# Nanobody design against an Escherichia coli phage tail protein

A surface that mixes aromatic and charged side chains poses a double problem: a binder has to cover the nonpolar parts closely without stranding a charge away from water or beside another of the same sign. The surface here belonged to a phage tail protein from Escherichia coli, possibly a single domain of it, and the binder was a 123-residue nanobody. All structures and effects on binding were computed, not measured.

Target sequence: MRVFTCDFKVEANERDSFEKFLARHEGYKSFFWRPPGINRKIRVVCRTWSATEHITYTDFSCQFDEVVI

Starting nanobody: QVQLQESGGGLVQAGGSLRVSCAASGRLSSRNITAWFRQAPGKEREFLAAMNDDGDTKYGDSVRGRFTISRDYAKNSVDLQLDGLRPEDTAVYYCAAGFLSDLDEETDQYVYWGQGTQVTVSS

Here is the predicted structure of the unmutated complex.
């Protein structure tokens, strides 16, 4: 599977750090990720993401594209 | 904001052992990775070990077989057991944590860093 749409609930104490992690990859730098229900890590890039603010948490909706090193 | 705190450093004779521990002051998100690095004066930070939420581990080549990363569920910490210590292991030992990444040696994959704990190995 080549493209994943993922939602992450990120509590307030980690919101800024999570956004910084995504942003410093600039949409082209890859990182390892283990998809839910898949028993192995894959390398992905997060080309786009969006955030919806709630009172105590932020929903990050991310698109991860699988890449080959 | 999450703060990491290392403990367990100190002075030990060559051939001795120490256990360093890493605890977070707040709740880390699920699907994180915790790693240990060290830095001696005038040198770059060196990757030592990493552990993911599933308990998978990775070790740096220079410490393989001597250091062991583990999770201490009673302390809710990620520990590094340092065995067979040598004077060249003298350094500040840093704990680091990151989101989503898995078993990575690169410092730029880690978002949270502790202040470090000094390990000094005398001859």
């Amino acid at each position: 599977m080549r493209v994943f749409t993922c939602d992450f609930k990120v509590e307030a104490n980690e919101r800024d750090s999570f956004e910084k992690f995504l942003a410093r990859h600039e949409g082209y730098k890859s990182f390892f990720w283990r998809p839910p229900g898949i028993n192995r890590k894959i390398r992905v890039v997060c080309r786009t993401w969006s955030a919806t603010e709630h009172i105590t948490y932020t929903d990050f909706s991310c698109q991860f594209d699988e890449v080959v090193i | 904001q999450v703060q990491l705190q290392e403990s367990g450093g100190g002075l030990v004779q060559a051939g001795g052992s120490l256990r360093v521990s890493c605890a977070a002051s707040g709740r880390l998100s699920s699907r994180n990775i915790t790693a240990w690095f060290r830095q001696a004066p005038g040198k770059e930070r060196e990757f030592l070990a990493a552990m993911n939420d599933d308990g998978d581990t990775k070790y740096g080549d220079s410490v393989r077989g001597r250091f062991t990363i583990s999770r201490d569920y009673a302390k809710n910490s990620v520990d590094l057991q340092l065995d067979g210590l040598r004077p060249e292991d003298t350094a500040v030992y840093y704990c680091a944590a990151g989101f989503l990444s898995d078993l990575d040696e690169e410092t730029d994959q880690y978002v949270y860093w502790g202040q470090g704990t000094q390990v000094t190995v005398s001859s």

Residues were numbered sequentially along each chain, not by an antibody scheme. Each candidate was built from and compared with the parent, the best design so far. The first parent was the starting nanobody, which could not be placed reliably on the target.

## 1. R27K and D56Y

With R27K and D56Y applied, predicted binding was enhanced. The nanobody now took up a definite position. In CDR1, K27 only grazed target E11, N13 and E14. In CDR2, Y56 lay against target R34 and hydrogen-bonded to N39, as suits a flat ring tipped with a hydroxyl. Tyrosine made the more substantial contacts, but neither change was tested alone. Both were carried forward.

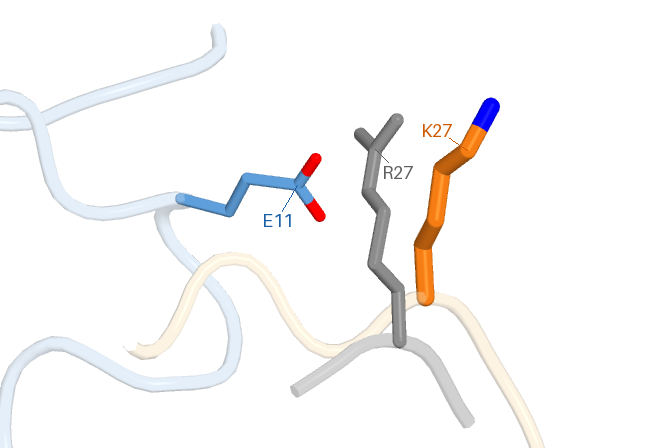
R27K near target E11, with the old side chain in gray, the new one in orange and target residues in blue. Each close-up shows one of several predicted models, with close polar atoms joined by dashes; the text counts only contacts that most of the models share.

## 2. F99W and L100W

For F99W with L100W, the computed affinity declined from the parent's. In the parent's CDR3, F99 rested on target E14, S17 and F18, while L100 sat among the rings of F8, F18, F21, F31 and F64. The candidate could not be placed reliably. Two tryptophans may have been too bulky for this aromatic cluster, and they were dropped.

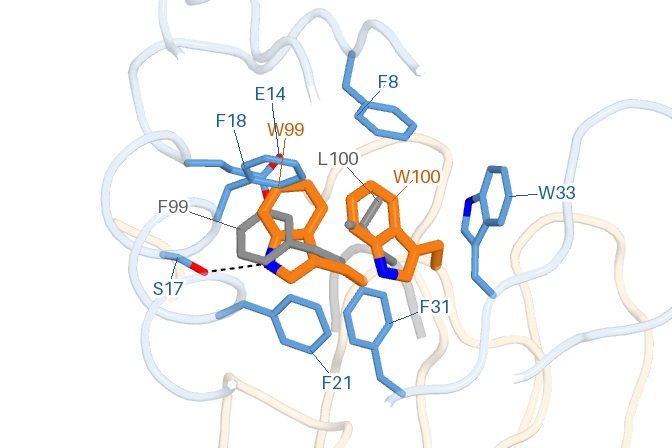
F99W and L100W with target F8, E14, S17, F18, F21, F31 and W33.

## 3. D104S

Carrying D104S, the binder was expected to attach less firmly. D104 in CDR3 had only brushed target F32, yet with serine the binding position became uncertain. So light a contact did not explain the loss, although the missing negative charge may have mattered. The aspartate stayed.

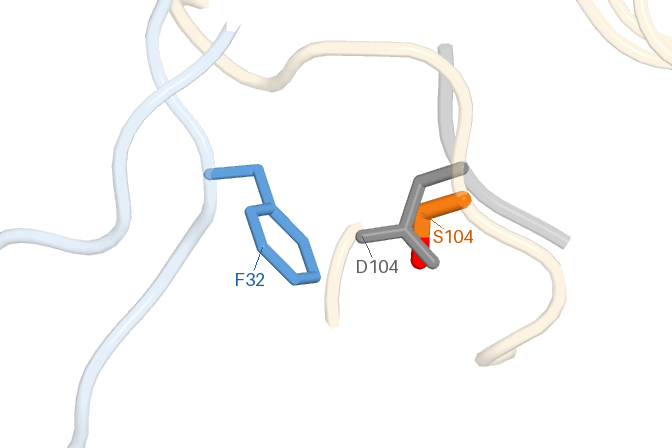
D104S beside target F32.

## 4. K58L

K58L was predicted to do little or nothing to binding. In CDR2, K58 had stood near target K41, positive beside positive. Leucine removed that pairing but found no lasting partner, while binder D104 settled against target F32. Relieving the repulsion was apparently not enough, and the parent was retained.

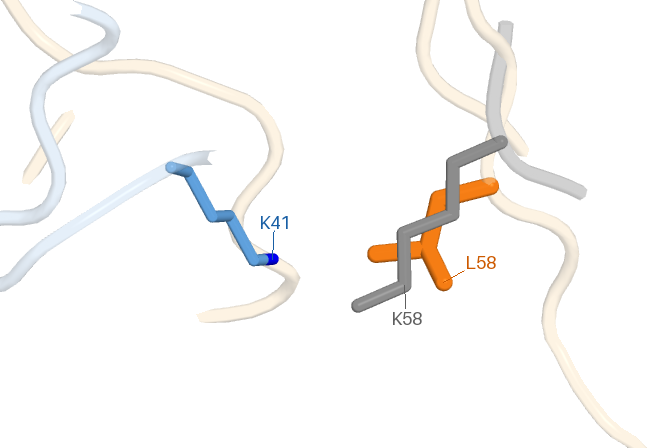
K58L near target K41.

## 5. L103T and V111E

The modelled affinity with L103T and V111E trailed the parent's. In CDR3, the backbone of L103 had hydrogen-bonded to target K41, and V111 had leaned on the helix residue F21. Both changes made a nonpolar position more polar, and no dependable complex emerged. The loss could not be assigned to either one, and the pair was set aside.

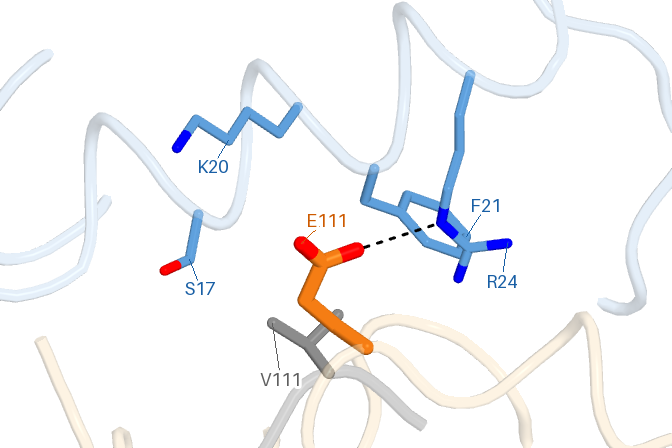
V111E with target S17, K20, F21 and R24.

## 6. L28Q and S101G

With L28Q and S101G applied, binding was presumably reduced. L28 in CDR1 had skimmed target E14, and S101 in CDR3 had lightly touched F21, F31 and F32. The candidate had no well-defined position on the target. Those slight contacts did not reveal which change was responsible, and neither was kept.

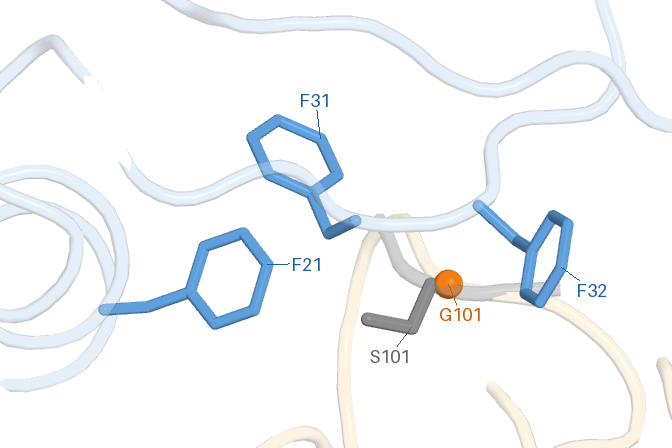
S101G with target F21, F31 and F32.

## 7. S101G

For S101G alone, the prediction was again a decline from the parent. The binding position was uncertain here too, so glycine was enough to do harm without L28Q. It left no side chain facing target F21, F31 and F32, and may also have loosened CDR3. The parent was unchanged.

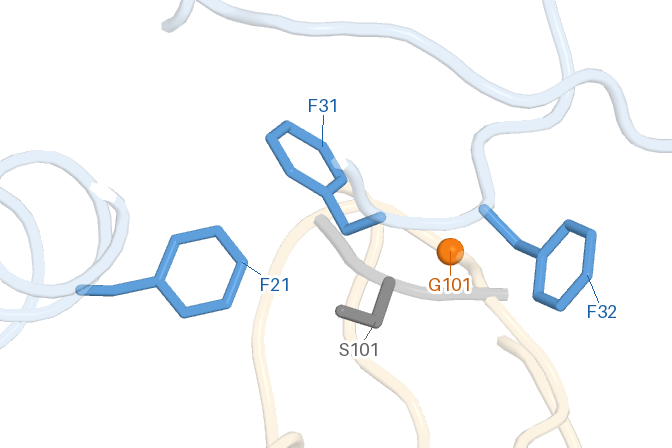
S101G laid onto the parent's pose, with target F21, F31 and F32.

## 8. L28W and F99N

Carrying L28W and F99N, the binder was predicted to attach far less firmly. Tryptophan added bulk where L28 had just reached target E14. Asparagine replaced the ring that had covered target E14, S17 and F18 with a small polar amide. No reliable complex remained. Losing the ring was a plausible cause, though it was not isolated, and both changes were discarded.

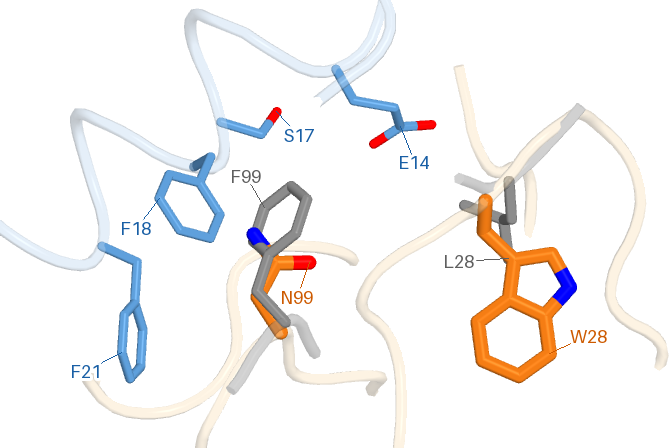
F99N and L28W with target E14, S17, F18 and F21.

## 9. L100F

The predicted call for L100F was reduced binding. Leucine had nestled among target F8, F18, F21, F31 and F64, whereas the phenylalanine candidate could not be positioned with confidence. Since both residues are hydrophobic, size or shape was the likelier problem: an aromatic site does not necessarily suit another ring. Leucine was kept.

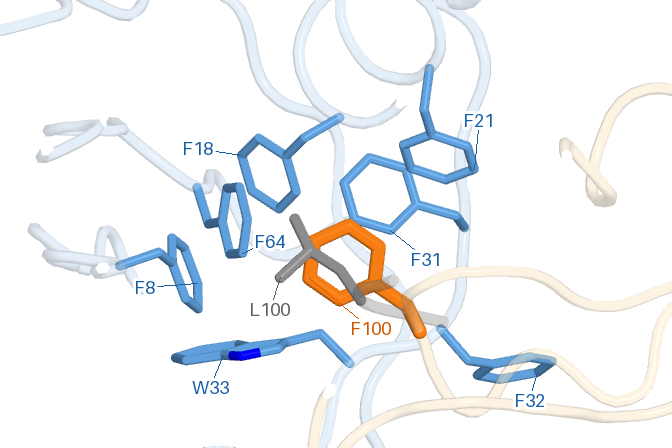
L100F among target F8, F18, F21, F31, F32, W33 and F64.

## 10. S30D and N52D

The affinity computed for S30D with N52D fell short of the parent's. The backbone of S30 in CDR1 had hydrogen-bonded to target E14, and N52 in CDR2 had grazed R34. An acid near R34 might have been attractive, but one near E14 risked repulsion. With no trustworthy complex, neither idea could be checked, and the pair was dropped.

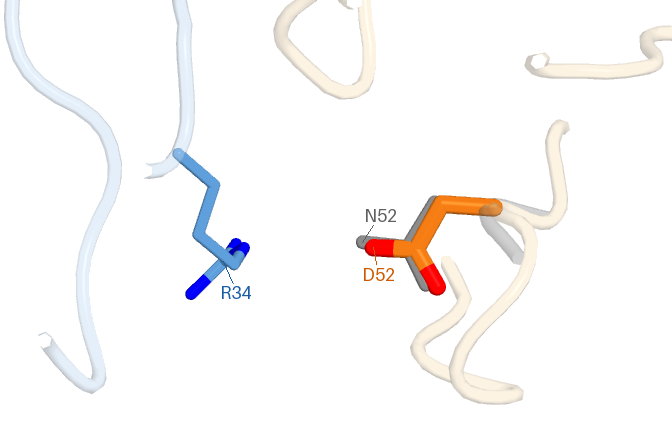
N52D laid onto the parent's pose, beside target R34.

## 11. K58E and S101M

With K58E and S101M applied, modelled binding was enhanced. Binder E58 formed a salt bridge with target K41, turning a repulsion into an attraction, which leucine could not do. Binder M101 pressed against target F21 and F31, which serine had hardly reached; methionine's flexible, nonpolar chain fits readily between rings. Elsewhere, binder D104 came to rest on target F32, and binder Y112 left target S17. Either change could have contributed, and both passed into the new parent.

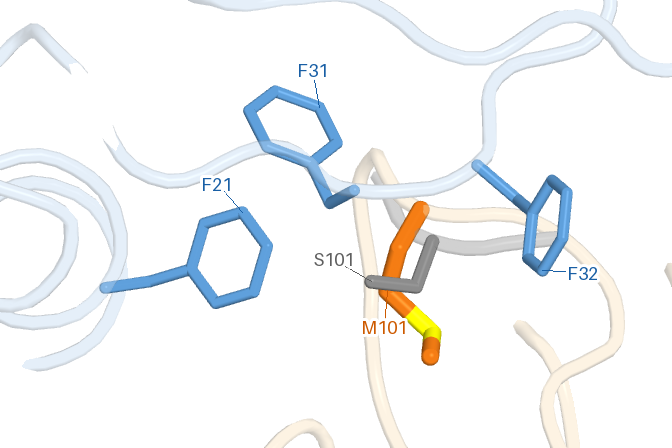
S101M with target F21, F31 and F32.

## 12. V111E

For V111E, the prediction was a large improvement over the parent. Valine had leaned on target F21, whereas glutamate formed a salt bridge with K20 and lay along R24, matching the basic side of that helix.

The nanobody also shifted. Binder F99 gained contact with target F21 and a backbone hydrogen bond to R24, and the backbone of binder S30 bonded to target E14. Binder K27 and S29 lost their backbone bonds to target N13 and E14, respectively, and binder Y56 came off target R34.

V111E had fared worse in candidate 5, alongside L103T and without E58 or M101, so its benefit seemed to depend on the surrounding sequence. This time it was carried forward.

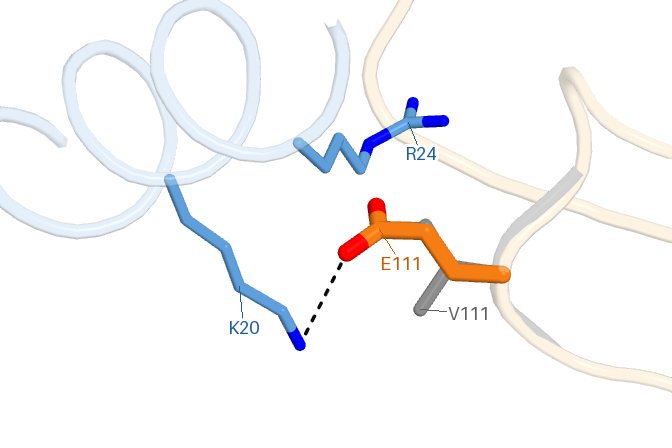
V111E with target K20 and R24, the old binder laid onto the new pose.

## 13. L100F and D104S

Carrying L100F and D104S, the binder was expected to attach much less firmly. In the new parent, L100 only brushed target F21 and R24; phenylalanine lay against S17, F18 and F21. Binder S104 still touched target F32 but lacked the aspartate's salt bridge to R43.

Binder E106 paired with R43 instead, and binder D102 gained a backbone-to-backbone hydrogen bond with target F32 and contact with R34. These additions evidently did not compensate. Each change had also been unfavorable alone on an earlier parent, and neither was adopted.

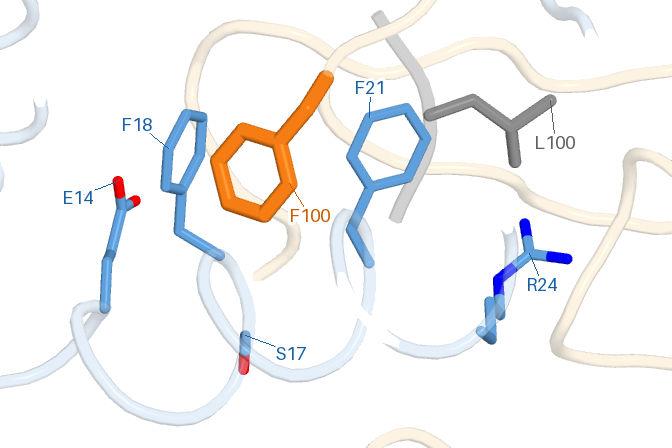
L100F with target E14, S17, F18, F21 and R24.

## 14. L100F and M101G

L100F with M101G was predicted to reduce binding sharply. In the parent, M101 filled the target cluster of F8, F18, F21, F31, W33 and F64, while glycine merely skimmed F21 and F32. The nanobody moved, and F100 took over target S17, F18 and F21 as binder F99 lost all three.

Binder Y56 returned to target R34 and N39, and binder D102 formed a backbone bond with target F32. Emptying the cluster and displacing F99 probably outweighed these gains. The parent stood.

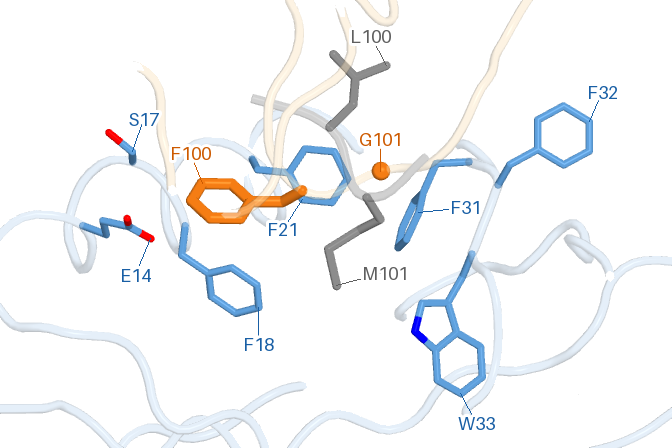
M101G and L100F with target E14, S17, F18, F21, F31, F32 and W33.

## 15. S29R and L100S

The predicted affinity with S29R and L100S trailed the parent's. In CDR1, S29 had only grazed target E14, whereas arginine lay against it and hydrogen-bonded to S17. Binder S100 kept just a faint touch on target F21. Binder R31 reached target F18, and binder Y56 regained target R34 and N39.

However, binder M101 lost target F8, binder D104 lost its salt bridge to R43, and binder Q109 lost its backbone bond to R24. Gains in CDR1 and CDR2 apparently could not repay a loosened CDR3, and the changes were left behind.

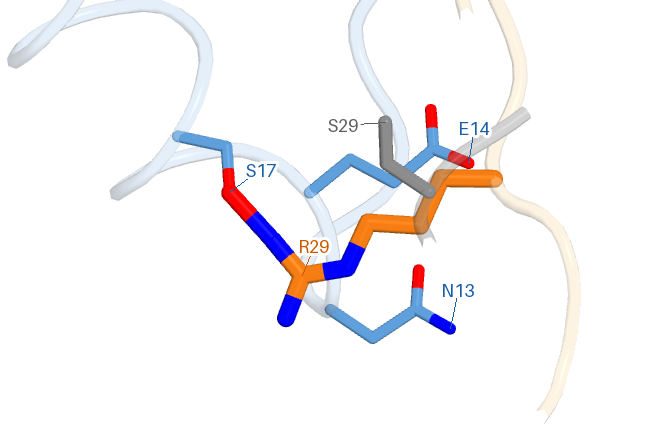
S29R with target N13, E14 and S17.

## 16. L100F and L103T

With L100F and L103T applied, computed binding was greatly reduced. Binder F100 rested on target F21, which leucine had only brushed. Binder T103 kept the backbone hydrogen bond to target K41 and added a second bond to it. Binder Y56 and D102 both gained contact with target R34, and D102 made a backbone bond to F32.

Against this, binder D104 lost its salt bridge to target R43, and binder E111 came off target R24. Those losses may have been decisive, but the two changes were not separated on this parent. Neither was kept.

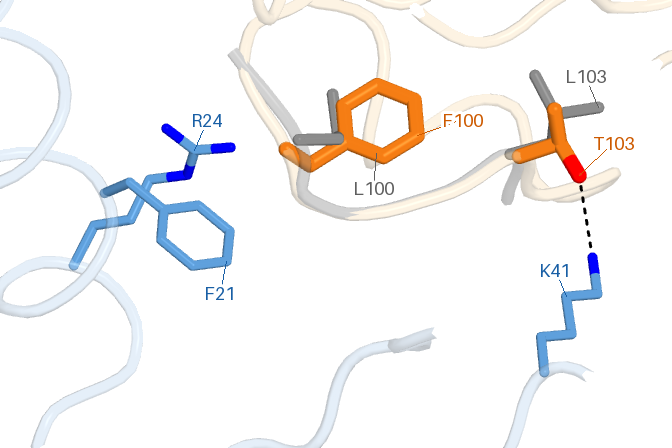
L103T and L100F with target F21, R24 and K41.

## The final design

Candidate 12 was the best overall, carrying R27K, D56Y, K58E, S101M and V111E. Its predicted binding was far better than that of the starting nanobody, and its interface was modelled with confidence.

Final nanobody: QVQLQESGGGLVQAGGSLRVSCAASGKLSSRNITAWFRQAPGKEREFLAAMNDDGYTEYGDSVRGRFTISRDYAKNSVDLQLDGLRPEDTAVYYCAAGFLMDLDEETDQYEYWGQGTQVTVSS

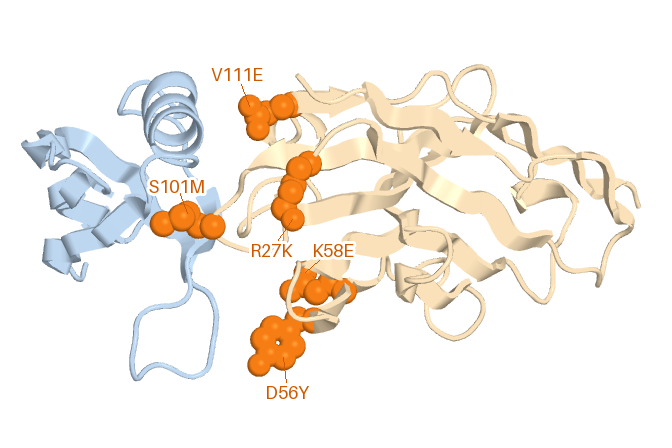
The whole final complex, with the target in pale blue, the binder in pale orange and side chains that differ from the start as orange spheres.

## What the predictions favored

The predictions favored a nonpolar center supplied by CDR3. Binder position 101 suited a long, flexible methionine reaching target F8, F18, F21, F31, W33 and F64. Position 99 suited a phenylalanine across target S17, F18 and F21.

Around that center, they favored acids facing the target's basic residues: binder E58 with K41, D102 with R34, D104 with R43, and E111 with K20. Hydrogen bonds completed the interface, from the backbones of binder S30, F99 and L103 to target E14, R24 and K41, respectively, and from binder Q109 to target R24, H25 and S30.

They disfavored glycine at binder position 101 and loss of the acid at 104. Every candidate that replaced F99 or L100 also fared worse, including all those with a ring at 100, although most carried a second change. Extra contacts did not improve predicted binding when they came at the cost of the aromatic packing or the bridge between binder D104 and target R43.